# Nanobody mutations at a site on a bacterial methyltransferase

The target, a bacterial class I SAM-dependent methyltransferase, offers a largely helical surface where leucines and alanines lie beside charged and amide side chains. A nanobody must cover the nonpolar groups while finding partners for the polar ones. All structures and binding effects described here are computed predictions, not experimental results.

Target sequence: MNYYQNFNSTILDLVEESAVNFCEFGCGAGSLAQAVKKKIPHARYTGVDIAAEPLAQARHVLDNSILLNLDACPRWDENPQLLASRPSEGFDCIVFGDVLEHLYEPEKSVDQAAHWLRPGGCLIASVPNVQHW

Starting nanobody: QVQLVQSGGGLVQAGGSLRLSCAASVRLSRIVVIGWYRQAPGKQRELVADIDTDGDTKYADSGKGRFTISRDNAKNTVYLQMNRLKPEDTAVYYCHAEYDGPDENNAWGQGTQVTVSS

Numbering is sequential along each chain, not an antibody scheme. All mutations are in the binder. Each mutant is built from and compared with the reference, the best design so far, initially the starting nanobody.

## E98->R

Binder E98, in CDR3, lies against target L67 and hydrogen bonds to its backbone and to target Q81. With arginine, predicted affinity is far lower, and no reliable pose emerges. A longer, positive side chain probably cannot reproduce glutamate's bonds.

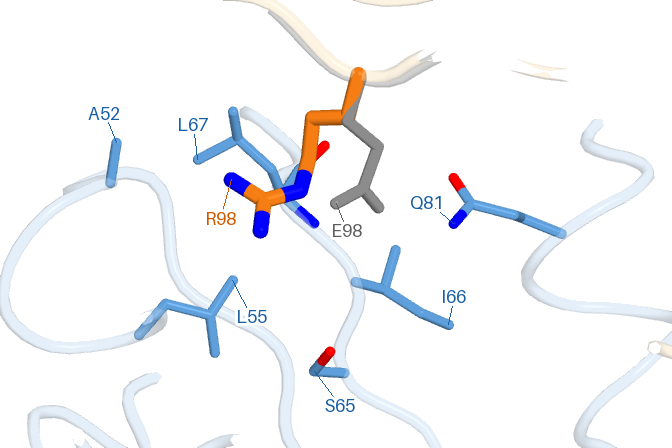
E98->R near target L67 and Q81, with the old side chain gray, the new one orange and target residues blue. Dashes in these pictures mark polar contacts in a single prediction; some don't hold up in repeat predictions, and the text doesn't count them.

## E98->R, P102->D, N105->Y, N106->E

The same arginine comes with further CDR3 mutations. Binder N105 rests on target L67, while P102 and N106 have no lasting contact. Predicted affinity is again much lower, and the placement is uncertain. The additions do not rescue R98, which may explain the loss by itself.

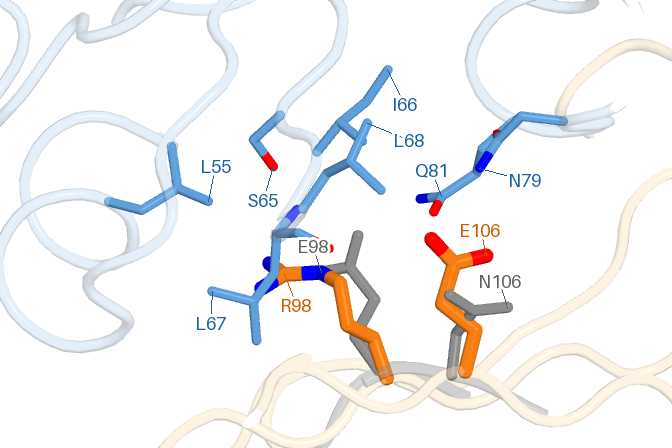
E98->R and N106->E near target L67, N79 and Q81.

## V33->T, D50->E

Binder V33 (CDR1) packs against target R59, and binder D50 (CDR2) forms a salt bridge with it. The pair gives far lower predicted affinity and no dependable complex. Either the added hydroxyl or the longer acid could disturb the fit around the arginine.

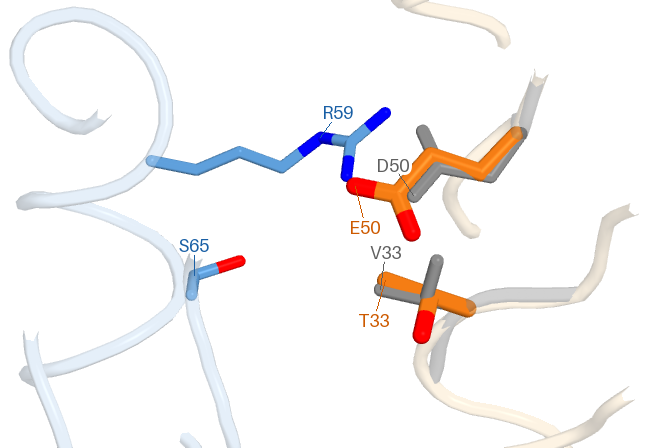
D50->E and V33->T near target R59 and S65.

## D52->E

Binder D52, in CDR2, also lies against target R59 and forms a salt bridge with it. Predicted affinity is much lower with glutamate, and the pose is unresolved. Charge is unchanged, so the carboxylate's exact reach appears to matter.

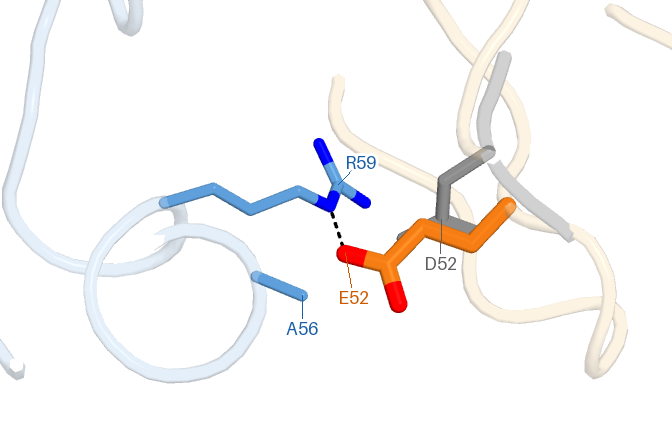
D52->E near target A56 and R59.

## D50->A

Alanine replaces the binder acid at position 50, a salt-bridge partner of target R59. The result is far lower predicted affinity, without a trustworthy pose. This isolated mutation suggests that binder D52 cannot hold the arginine without its neighbor.

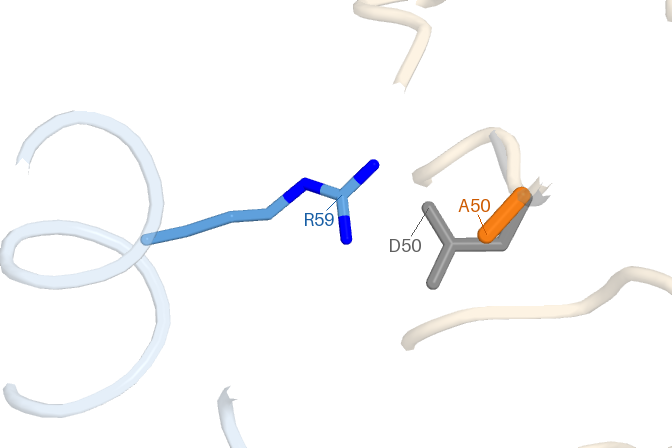
D50->A beside target R59.

## D56->Q, T57->E, K58->Q, E98->V

In CDR2, binder D56 makes a backbone hydrogen bond with target R59, and T57 grazes that arginine. Binder K58 lies along it and bonds to the target backbone at R59 and L62, while E98 bonds to target L67 and Q81. Predicted affinity is much lower, with no clear placement. Polar contacts in two loops are at risk, so no single cause can be assigned.

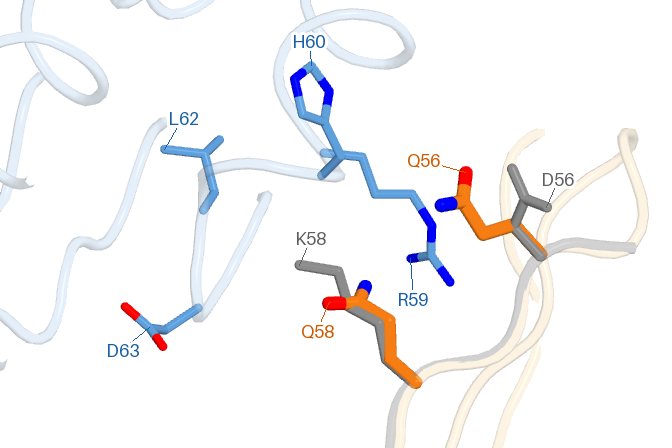
K58->Q and D56->Q near target R59, H60, L62 and D63.

## K58->Q, E98->H

Binder K58 bonds to the target backbone at R59 and L62, and binder E98 to that of L67. Replacing both leaves predicted affinity far lower and the pose in doubt. Glutamine may fall short of lysine's reach, or histidine may fit poorly beside L67.

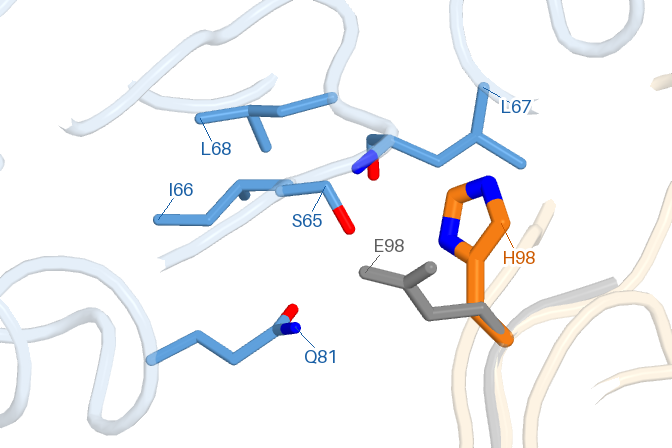
E98->H near target I66, L67 and Q81.

## V33->L, D50->W, T57->Q, Y99->H

Binder V33 and D50 engage target R59, which T57 only brushes. Binder Y99, in CDR3, brushes target L67. This mutant has much lower predicted affinity and no credible pose. Losing the D50 charge could suffice, as with alanine, and the added bulk may crowd R59.

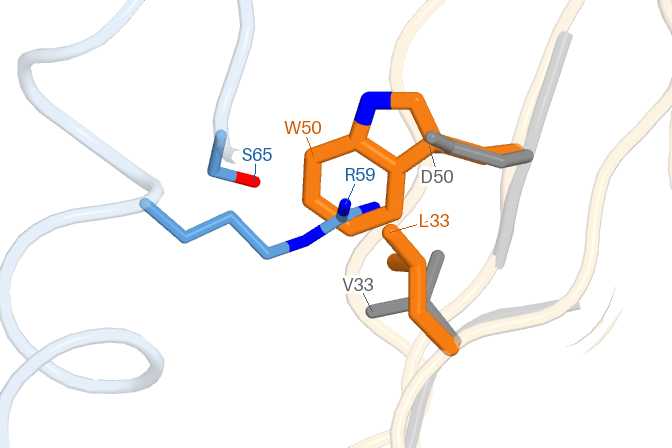
D50->W and V33->L near target R59 and S65.

## V32->P, Y99->F

Binder V32 (CDR1) and Y99 make only glancing contact with target A52 and L67, respectively. Predicted affinity is far lower, and no convincing complex forms. These faint contacts do not explain the loss, though proline may distort CDR1.

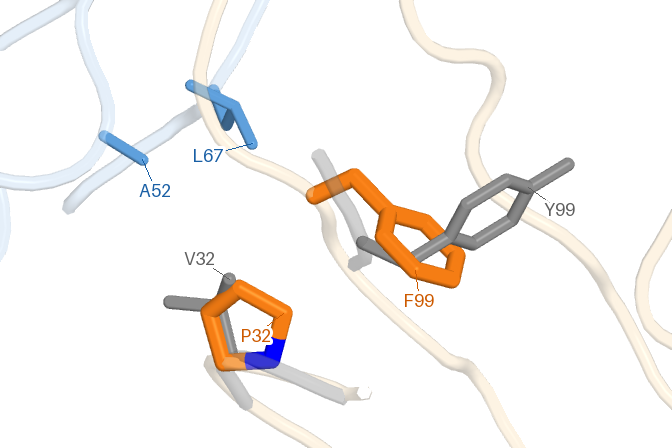
Y99->F and V32->P near target A52 and L67.

## D100->L

Binder D100, in CDR3, sits against target A52. Leucine gives higher predicted affinity, and this mutant becomes the reference. L100 keeps the contact, while binder framework residue Y37 gains packing against target Q81. In this pose, a nonpolar side chain probably covers alanine's methyl group more favorably than a charge does.

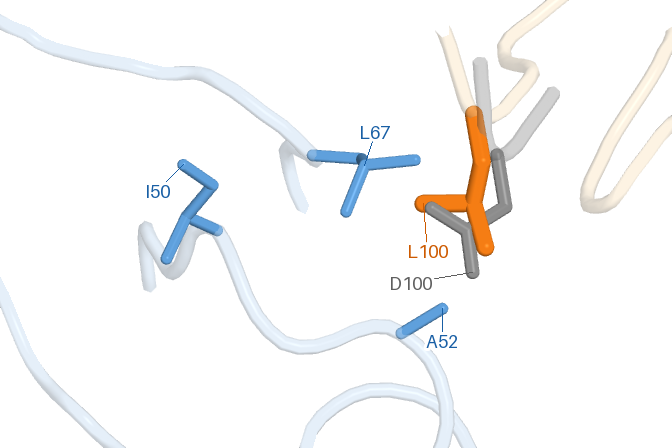
D100->L near target I50, A52 and L67.

## E98->Y, Y99->W

Binder E98 bonds to target L67 and Q81, and Y99 skims L67. With both enlarged, predicted affinity is much lower and the placement unreliable. The glutamate's bonds are given up, and this version of CDR3 may not accommodate both rings.

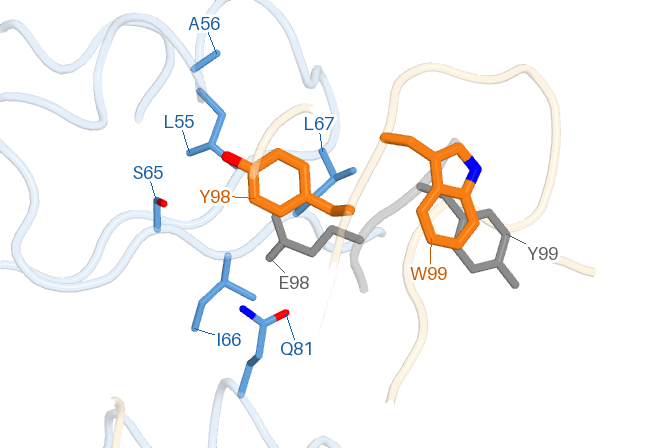
E98->Y and Y99->W near target L55, L67 and Q81.

## Y99->W, L100->D

Binder Y99 lightly touches target L67, and L100 covers target A52. Predicted affinity is lower for this pair. W99 and D100 make much the same contacts, but a salt bridge from binder D56 to target R59, present in the reference, disappears. Undoing the leucine gain is a plausible cause, although tryptophan may contribute.

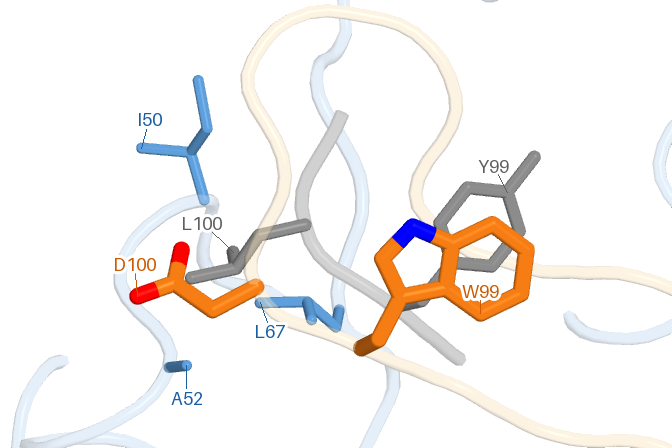
L100->D and Y99->W near target I50, A52 and L67.

## R30->S, V32->I, L100->D, N106->E

In the reference, binder V32 packs against target A52 and L67, and L100 against A52. Binder N106 grazes target N79, while R30 (CDR1) has no persistent contact. The combination has far lower predicted affinity and an uncertain pose. Isoleucine may crowd the nonpolar patch, but its effect cannot be separated from the others.

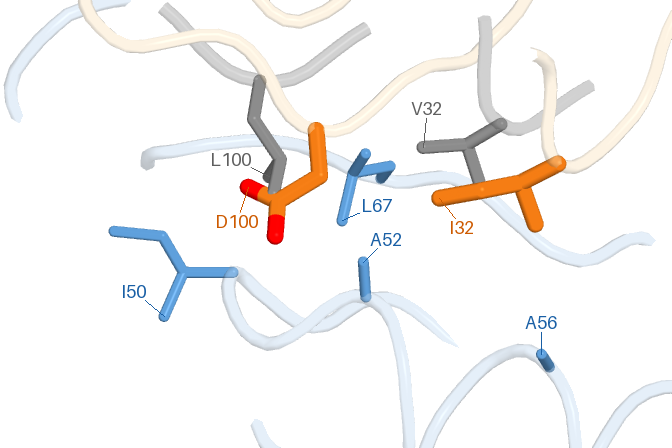
V32->I and L100->D near target A52, A56 and L67.

## E98->Y, L100->D, D103->G, E104->A

Binder E98 bonds to target L67 and Q81, and L100 covers target A52. Further along CDR3, D103 brushes target A72 and E104 has no stable contact. Predicted affinity is higher, making this the new reference.

The pose shifts, and Y98 now packs against target A52, L55 and L67. Binder A104 meets target L67, L68 and N69, G103 skims target I50, and binder N106 bonds to the L67 backbone. Binder V32 and V33 gain packing on target E53 and A56, respectively. Against these gains, D100 lies near the like charge of E53, and the D56 salt bridge is lost. Binder Y37 also leaves target A84, and binder H96 loosens from Q81.

Tyrosine plausibly suits the nonpolar patch, but it also appeared in an unfavorable mutant. A more flexible, less acidic loop may be what lets it fit, so the credit belongs to the combination.

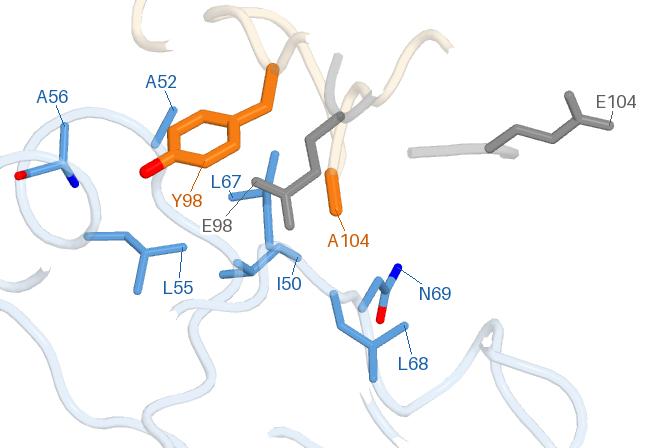
E98->Y and E104->A near target A52, L55, L67, L68 and N69.

## T57->G, G103->F

Binder T57 and G103 only graze target R59 and I50, respectively. Predicted affinity is essentially unchanged, and the reference stays. G57 brushes target R59 and H60, F103 brushes target N69, and binder D50 gains a backbone hydrogen bond with R59. Both mutated positions seem peripheral.

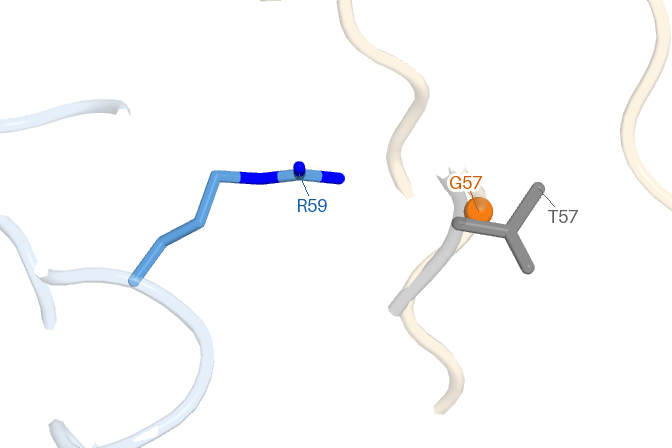
T57->G beside target R59.

## H96->Q, Y99->W

In CDR3, binder H96 is now barely in contact with target Q81, and Y99 with target A52. The pair yields higher predicted affinity and is carried forward as the reference.

Q96 hydrogen bonds to Q81, whereas W99 only skims target A52 and L67. Binder D100 gains bonds to the target backbone at A52 and E53, and binder N105 to that of I50, while A104 loses its packing. Pairing two amides is a plausible benefit, but tryptophan may also help by reshaping the loop.

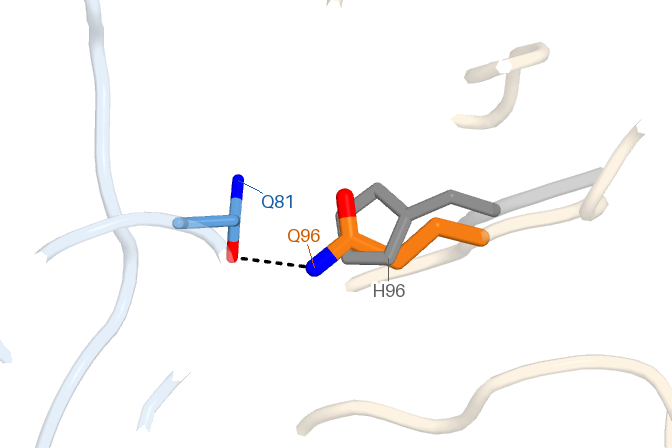
H96->Q beside target Q81.

## Q96->H, Y98->D, W99->Y, A104->E

Binder Q96 bonds to target Q81, and Y98 covers target A52, L55 and L67. Binder W99 touches that patch lightly, and A104 has no steady partner. Predicted affinity is far lower, with no reliable pose, so the reference stands. Exchanging the aromatic ring for a short acid probably uncovers the patch, though the other mutations may share the blame.

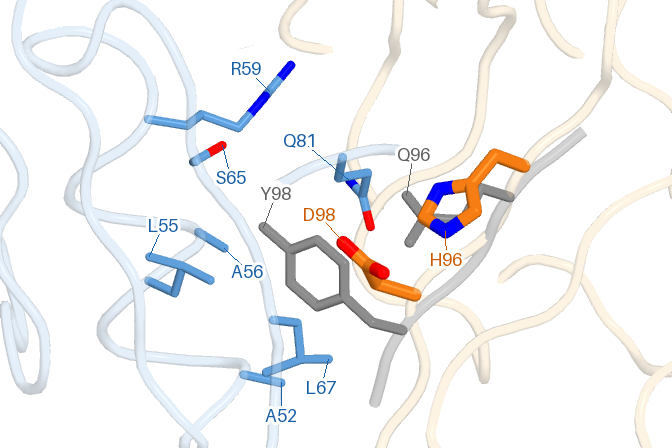
Y98->D and Q96->H near target A52, L55, L67 and Q81.

## Final design

The best design is the H96->Q, Y99->W mutant, which also carries E98->Y, D103->G and E104->A, with position 100 back to aspartate. Its predicted affinity is far higher than the starting nanobody's, and its interface is modelled with confidence.

Final sequence: QVQLVQSGGGLVQAGGSLRLSCAASVRLSRIVVIGWYRQAPGKQRELVADIDTDGDTKYADSGKGRFTISRDNAKNTVYLQMNRLKPEDTAVYYCQAYWDGPGANNAWGQGTQVTVSS

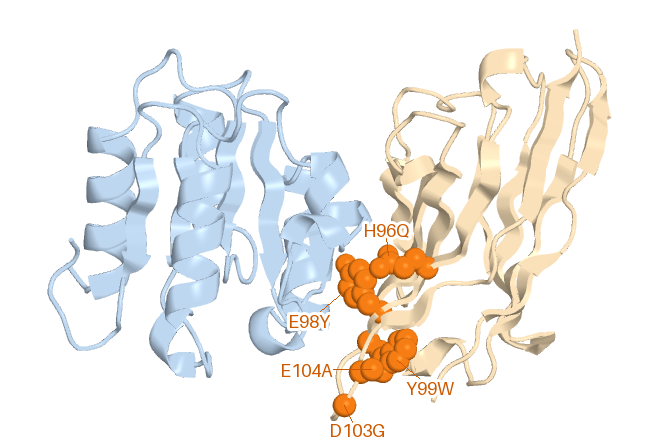
The final complex, with the target pale blue, the binder pale orange and side chains that differ from the start as orange spheres.

## What the predictions favor

Around target R59, the predictions favor short acids at binder positions 50 and 52. Binder V33, D56 and K58 complete this contact, although none is tested alone.

Over target A52, L55 and L67, they favor tyrosine at binder position 98, given a compatible CDR3 with small, uncharged A104 and no acid at 103. Position 100 depends on the pose: leucine is preferred at first, while aspartate bonds to the target backbone in the final arrangement.

At target Q81, the favored design offers hydrogen-bonding partners, binder Q96 and Y37. Framework residues Q44, R45 and W108 add packing along the same helix.

The predictions argue against removing the charge of binder D50, lengthening D52 or placing arginine at 98. Proline at 32, glutamine at 58 and aspartate at 98 also warrant caution, though each appears only alongside other mutations.